Researcher: The target is an Enterococcus aminopeptidase: MGWMDQLKENFSFSELTGLYQAYQKGNLDIKGLLNNDFLKKYTDFADLDAFMAKLGIKDENQIMDFLKDRGNRQKADQVVNAHTQFDSVIAMLKKALNQ

The starting minibinder is: NILEAQINFALSLIANALKDFLESKLKLSKSEKLKLLKEVKKDKQKFIEDMAKEVKDALGLSKKQVKKVKKKIEKIWDKNVSEFRKKISQ

Modelled complex:
């Protein structure tokens, strides 16, 4: 396996840039997507603040910048895997976007 | 503007990916790190072209915008590969 293939492993470039585009255009409302009905159905979080606290961020405006960093994505994926039906934070956000 | 912010976000993902990948390889033996450095240097232009295509496809960039993005990706490559080379010597 070449080094560029290894670099691209868990890169999530298309998904993250697509989410950022939706966020910038006002099409991605994190509070609206990760609302209490969604959280109750798919997670054990009481609200969005509980999820953000597990990540160490104060509000939803920090989420896209937080996810730029691979280490932060790995932390988010661990939290998501432990508390939700999803294997990754990107999978959770994509499911919420398609609801 | 909105497009510039999107380009900068995409470039940050590329920069972080390259940085994280190379840092994850610092625990390799000196011989293995030097072999990796040779492979990475050989693929400089391929990296620039592949990453520029990812940005172009994700954001729908014009040829002129892609040319500017390639220059920024080259700077990302130069910085991170130079840092990796220095750390091999440490």

Modeller: All structures and binding changes here are computed predictions, unconfirmed by measurement.

Researcher: Does the binder replacement p.Asn16Tyr raise, lower or preserve binding?

Modeller: It lowers predicted binding. Asn16, in helix 1, hydrogen-bonds to the backbone of target Lys68. Tyrosine instead rests against target Lys68 and Asp69, which apparently does not repay the lost bond. The starting design remains the reference, our best so far.

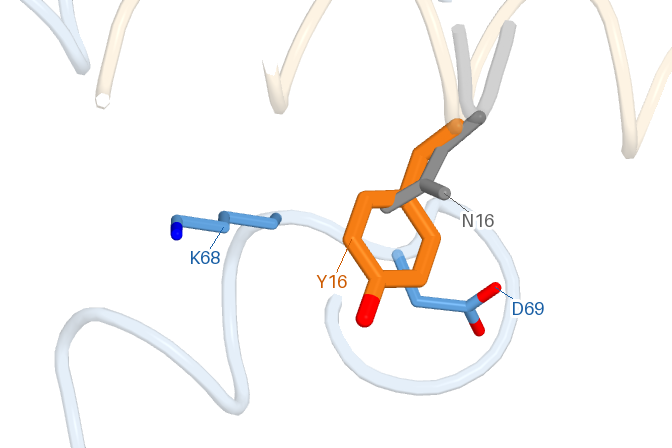
Binder p.Asn16Tyr beside target Lys68 and Asp69, with the old side chain gray, the new one orange and target residues blue. These views use one predicted model apiece and draw its polar contacts as dashes; the text follows the consensus of the predictions, so the two can differ.

Researcher: What would you expect from p.Val55Thr?

Modeller: Expect stronger binding, probably. Val55, in helix 2, sits against target Phe13, which the similarly sized but polar threonine only grazes. Binder Gln6 gains a hydrogen bond to target Gln21, but the local contacts do not explain the improvement. This becomes the reference.

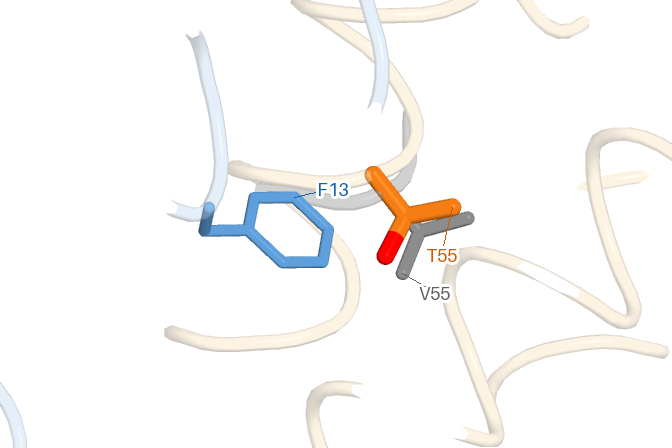
Binder p.Val55Thr beside target Phe13.

Researcher: What are p.Gln6Asn and p.Lys46Ala together likely to do?

Modeller: Enhance binding, the prediction says. In helix 1, Gln6 touches target Tyr20 and hydrogen-bonds to Gln21 and Gln24, while the shorter asparagine keeps only packing against Gln21. In helix 2, Lys46 leans on target Met4, which alanine hardly reaches. These losses do not explain the gain, and neither replacement can be credited alone. Both enter the reference.

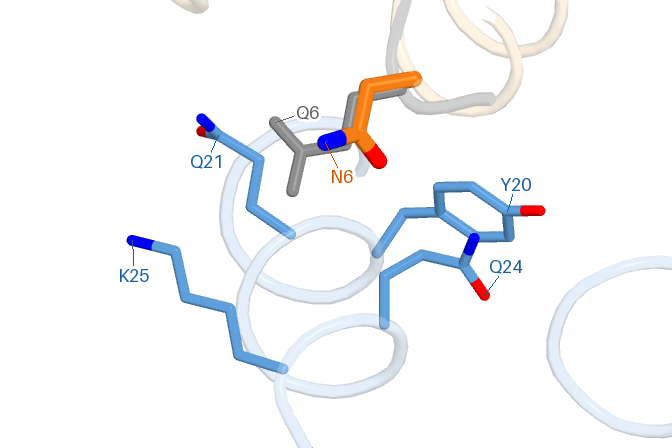
Binder p.Gln6Asn beside target Tyr20, Gln21 and Gln24.

Researcher: Does p.Phe9Tyr improve binding, or is it a liability?

Modeller: It improves modelled binding. Phe9, in helix 1, lies among target Leu16, Thr17, Tyr20, Met64 and Lys68. Tyrosine keeps all but Thr17 and hydrogen-bonds to the Met64 backbone, so its hydroxyl plausibly anchors a ring that already fits. Tyr9 joins the reference.

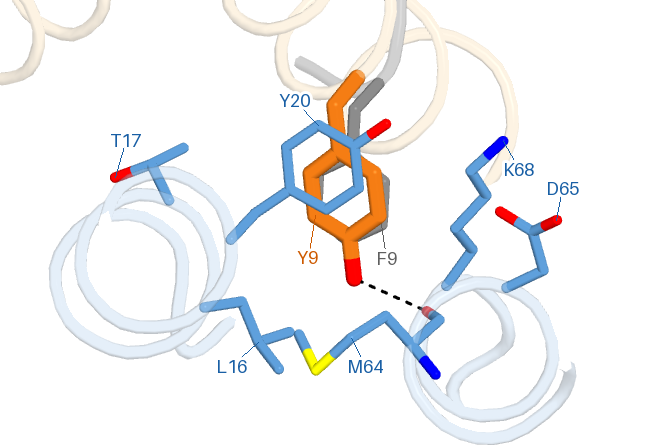
Binder p.Phe9Tyr among target Leu16, Tyr20, Met64 and Lys68.

Researcher: What would p.Glu83Ala do to binding strength, if anything?

Modeller: Probably nothing, by the prediction. Neither side chain at this helix 3 position makes lasting contact with the target. The reference keeps Glu83.

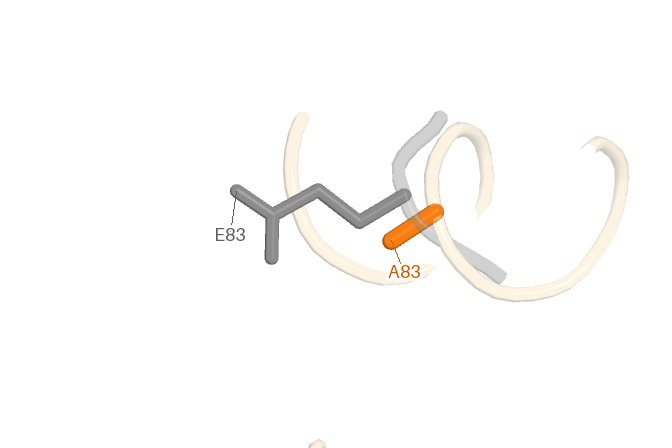
Binder p.Glu83Ala, with no target residue close enough to draw.

Researcher: Does p.Phe47Leu raise, lower or preserve binding?

Modeller: It roughly preserves computed binding. Both side chains cover target Trp3 and Met4 from helix 2, and binder Met51 gains contact with target Lys8. This patch seems to accept a hydrophobic partner without a ring. The reference keeps Phe47.

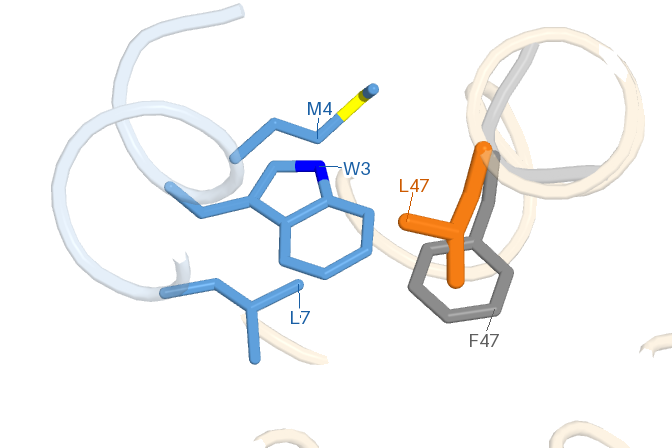
Binder p.Phe47Leu beside target Trp3, Met4 and Leu7.

Researcher: What would you expect from p.Tyr9His?

Modeller: Expect weaker binding. Histidine still meets target Tyr20 and Lys68 but loses Leu16 and Met64, including the backbone hydrogen bond. Although binder Ala58 and Leu59 pick up target Thr17, the smaller, more polar ring probably fills the site less well. Tyr9 stays.

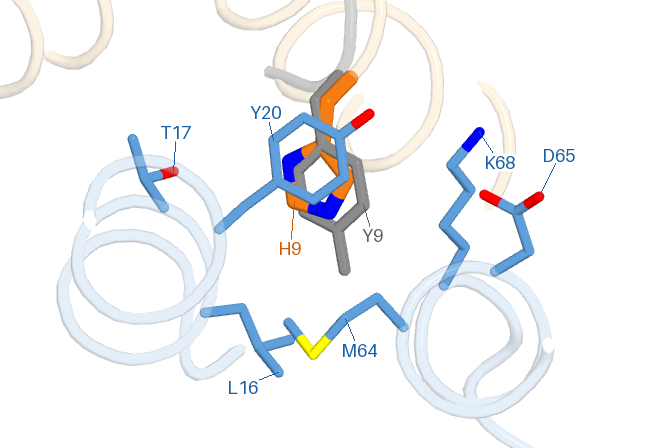
Binder p.Tyr9His among target Leu16, Tyr20, Met64 and Lys68.

Researcher: What's p.Leu13His likely to do?

Modeller: Diminish predicted binding greatly. Leu13, in helix 1, nestles against target Phe13, Leu16 and Lys68. The histidine variant cannot be placed reliably, so its contacts are unknown, but a polar ring may suit this largely hydrophobic site poorly. Leu13 stays.

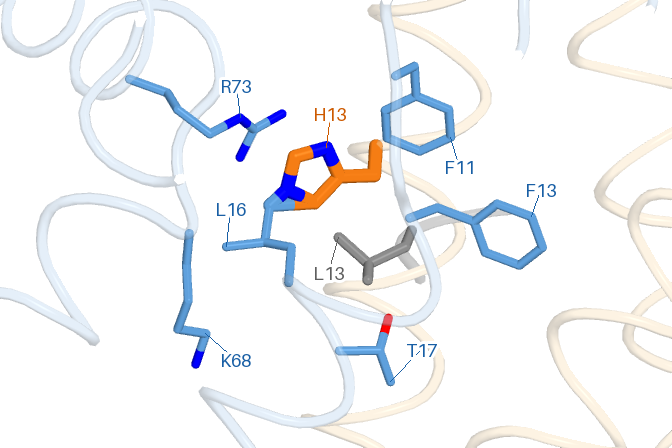
Binder p.Leu13His among target Phe13, Leu16 and Lys68.

Researcher: Does p.Ala58Met improve binding, or is it a liability?

Modeller: Neither; it is predicted to be neutral. Ala58, in helix 2, only skims the target, while methionine reaches target Phe13, Ser14 and Thr17. Binder Leu59 also meets that threonine. The added contact brings no evident benefit, so Ala58 stays.

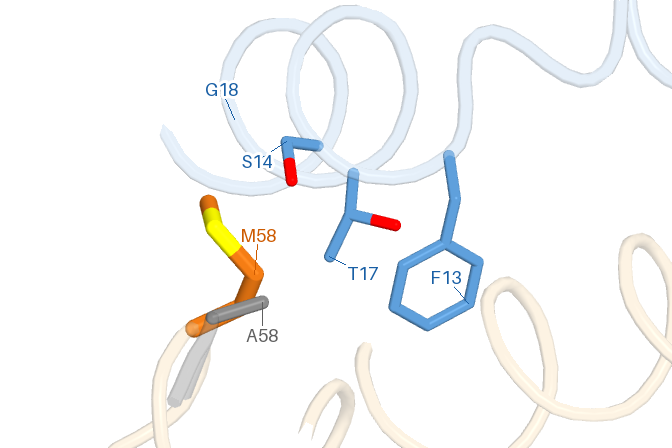
Binder p.Ala58Met beside target Phe13, Ser14 and Thr17.

Researcher: What would p.Ala10Arg with p.Val40Arg do, if anything?

Modeller: Weaken computed binding sharply. Ala10, in helix 1, sits against target Phe13; arginine keeps that contact and hydrogen-bonds to target Thr17. In helix 2, Val40 touches target Trp3, whereas Arg40 finds no steady partner. Binder Ala17 and Trp77 gain contacts with target Phe13 and Trp3, respectively. Bulky charges may suit these aromatic patches poorly, but this round cannot separate the replacements. Neither is kept.

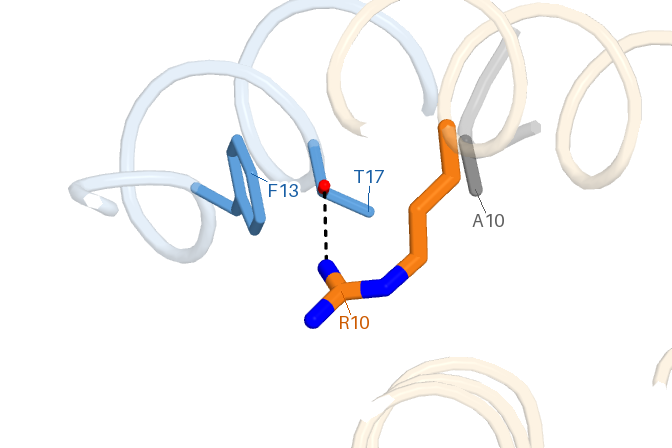
Binder p.Ala10Arg beside target Phe13 and Thr17.

Researcher: Do p.Tyr9Lys and p.Ala58Ile together raise, lower or preserve binding?

Modeller: They lower predicted binding greatly, and no trustworthy arrangement of the complex emerges. Losing the Tyr9 ring and its bond to target Met64 is a plausible cause, since Ala58 has little contact to lose, but the branched isoleucine could contribute. The reference stands.

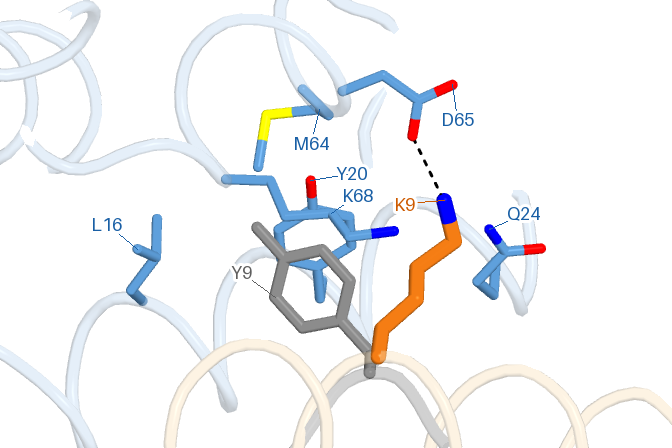
Binder p.Tyr9Lys among target Leu16, Tyr20, Met64 and Lys68.

Researcher: What would you expect from p.Tyr9Ala?

Modeller: Expect much weaker binding. Again the binder has no reliable placement. A methyl group can neither span target Leu16, Tyr20 and Lys68 nor hydrogen-bond to Met64, which suggests the tyrosine is a main anchor. It stays.

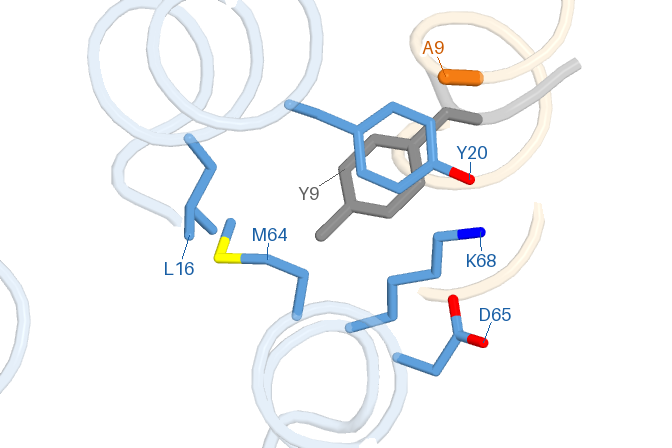
Binder p.Tyr9Ala among target Leu16, Tyr20, Met64 and Lys68.

Researcher: What's p.Ala10Leu likely to do?

Modeller: Diminish modelled binding severely. Leucine keeps alanine's contact with target Phe13 and adds Thr17, while target Phe11 loses binder Met51 and gains binder Leu13. The extra bulk probably disturbs a close fit around these target rings. Ala10 stays.

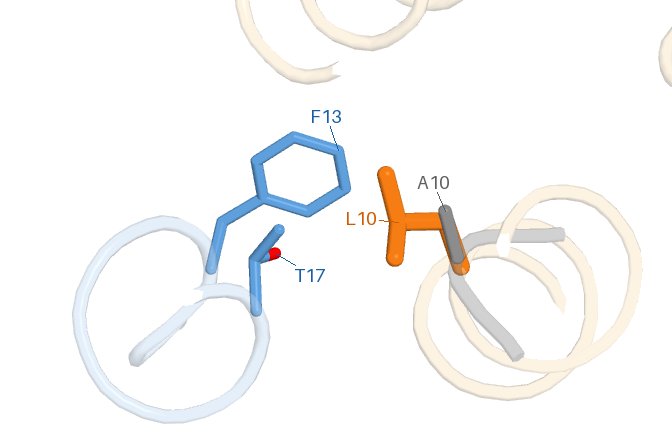
Binder p.Ala10Leu beside target Phe13 and Thr17.

Researcher: Is p.Asn6Gly with p.Tyr9Phe an improvement or a liability?

Modeller: A large predicted liability. Glycine gives up Asn6's contact with target Gln21 and may loosen the helix. Phenylalanine keeps target Leu16, Tyr20 and Lys68 and adds Thr17, but loses Met64 and its hydrogen bond. New contacts from binder Ile2, Ala58 and Leu59 apparently cannot compensate. Each replacement's share is uncertain, and neither is kept.

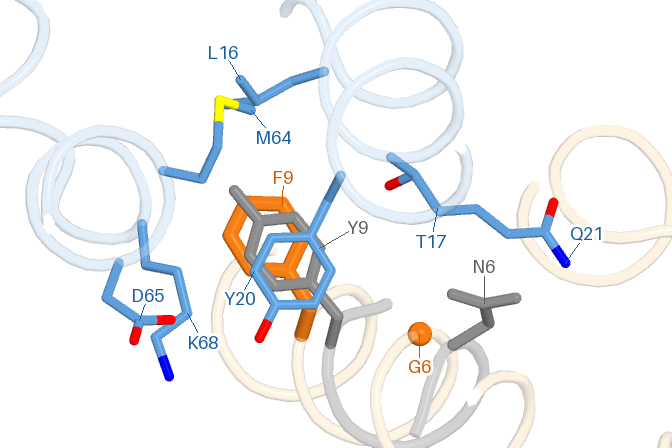
Binder p.Tyr9Phe and p.Asn6Gly near target Tyr20, Gln21 and Met64.

Researcher: What would p.Asn6Ile do to binding strength, if anything?

Modeller: Weaken it greatly, by the prediction. Position 6 leaves target Gln21 for Leu19, and the binder shifts. Its Ile2 and Leu3 find new contacts, but Tyr9 loses target Tyr20, Lys68 and the Met64 bond. A hydrophobic residue here may favor a placement that dislodges the anchor. Asn6 stays.

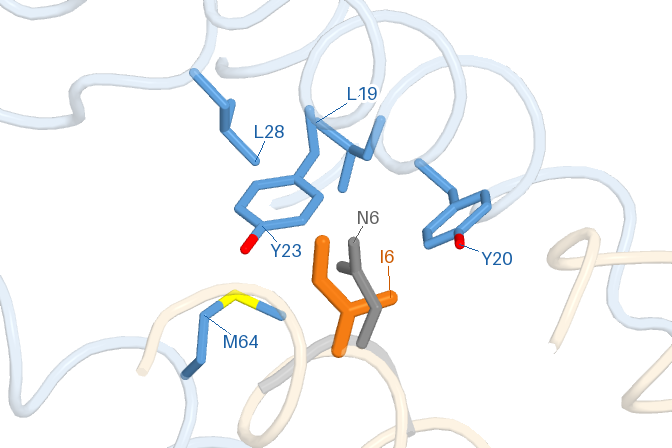
Binder p.Asn6Ile near target Leu19, Tyr20 and Tyr23, with the old binder laid onto the new pose.

Researcher: Do p.Leu13Phe and p.Glu54Asp together raise, lower or preserve binding?

Modeller: They lower computed binding sharply. The new phenylalanine retains leucine's partners and adds target Phe11 and Arg73, and other binder residues gain contacts too. In helix 2, Asp54 keeps glutamate's salt bridge to target Lys8 and contact with target Phe13. The contacts do not explain the drop; crowding by the ring is possible, but neither replacement is isolated. The reference stands.

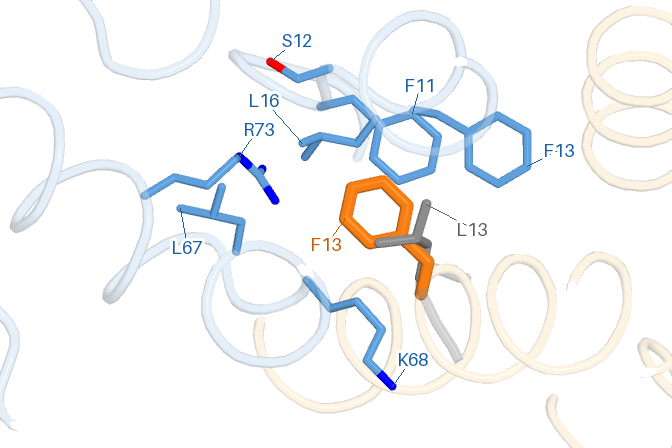
Binder p.Leu13Phe among target Phe11, Phe13, Leu16, Lys68 and Arg73.

Researcher: What would you expect from p.Leu13Arg?

Modeller: Expect far weaker binding. There is no dependable structure to inspect, but arginine would bring positive charge to where leucine meets hydrophobic target Phe13 and Leu16 and positive Lys68, a likely mismatch. Leu13 stays.

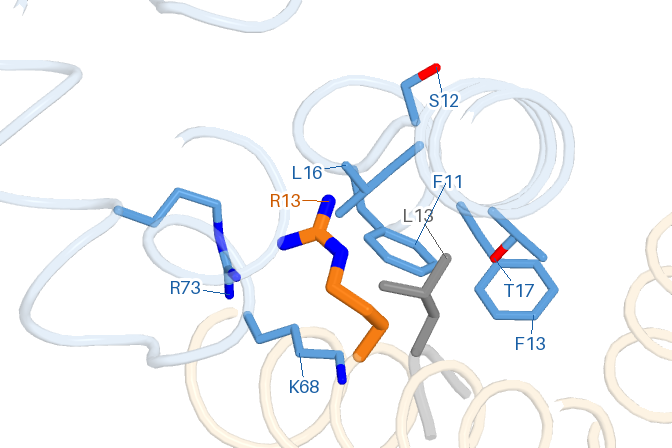
Binder p.Leu13Arg among target Phe13, Leu16, Lys68 and Arg73.

Researcher: What's p.Asp50Gly likely to do?

Modeller: Likely nothing to predicted binding. Asp50, in helix 2, forms a salt bridge with target Lys8, while glycine makes no lasting contact. The bridge may be dispensable because binder Glu54 also pairs with that lysine. The reference keeps Asp50.

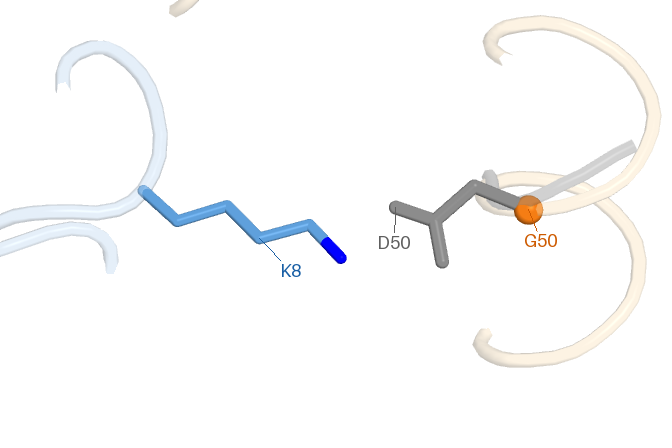
Binder p.Asp50Gly beside target Lys8.

Researcher: Does p.Ala5Ser improve binding, or is it a liability?

Modeller: Neither; modelled binding is about the same. Both small side chains merely brush target Tyr20 and Gln24 from helix 1, so the hydroxyl seems to add little. Ala5 stays.

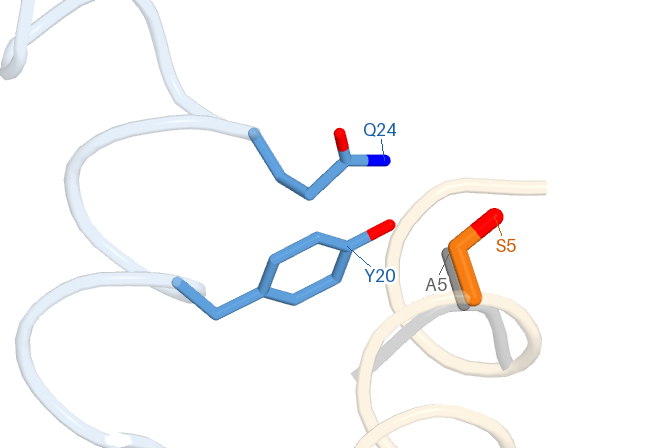
Binder p.Ala5Ser beside target Tyr20 and Gln24.

Researcher: Which design is best overall?

Modeller: The reference carrying p.Gln6Asn, p.Phe9Tyr, p.Lys46Ala and p.Val55Thr. It is predicted to bind far better than the start, with a confidently modelled interface.

Its sequence is: NILEANINYALSLIANALKDFLESKLKLSKSEKLKLLKEVKKDKQAFIEDMAKETKDALGLSKKQVKKVKKKIEKIWDKNVSEFRKKISQ

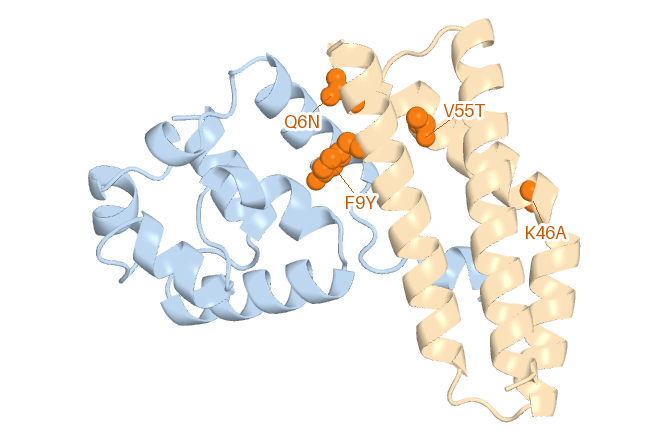
The final complex, with the target pale blue, the binder pale orange and side chains that differ from the start as orange spheres.

Researcher: What does this target want from a binder?

Modeller: The predictions favor a closely fitted helix 1. That means tyrosine at 9, reaching the target Met64 backbone; leucine at 13, against target Phe13 and Leu16; a small alanine at 10; and asparagine at 16, bonding to the target Lys68 backbone. Position 6 appears to suit a polar residue such as asparagine.

Helix 2 covers target Trp3, Met4, Phe11 and Phe13 and seems more forgiving. Threonine is favored over valine at 55, while leucine at 47, glycine at 50 and methionine at 58 are each tolerated.

The predictions argue against shrinking binder position 9, enlarging 10, putting polar or charged residues at 13, or placing isoleucine at 6. Extra contact alone does not ensure better predicted binding.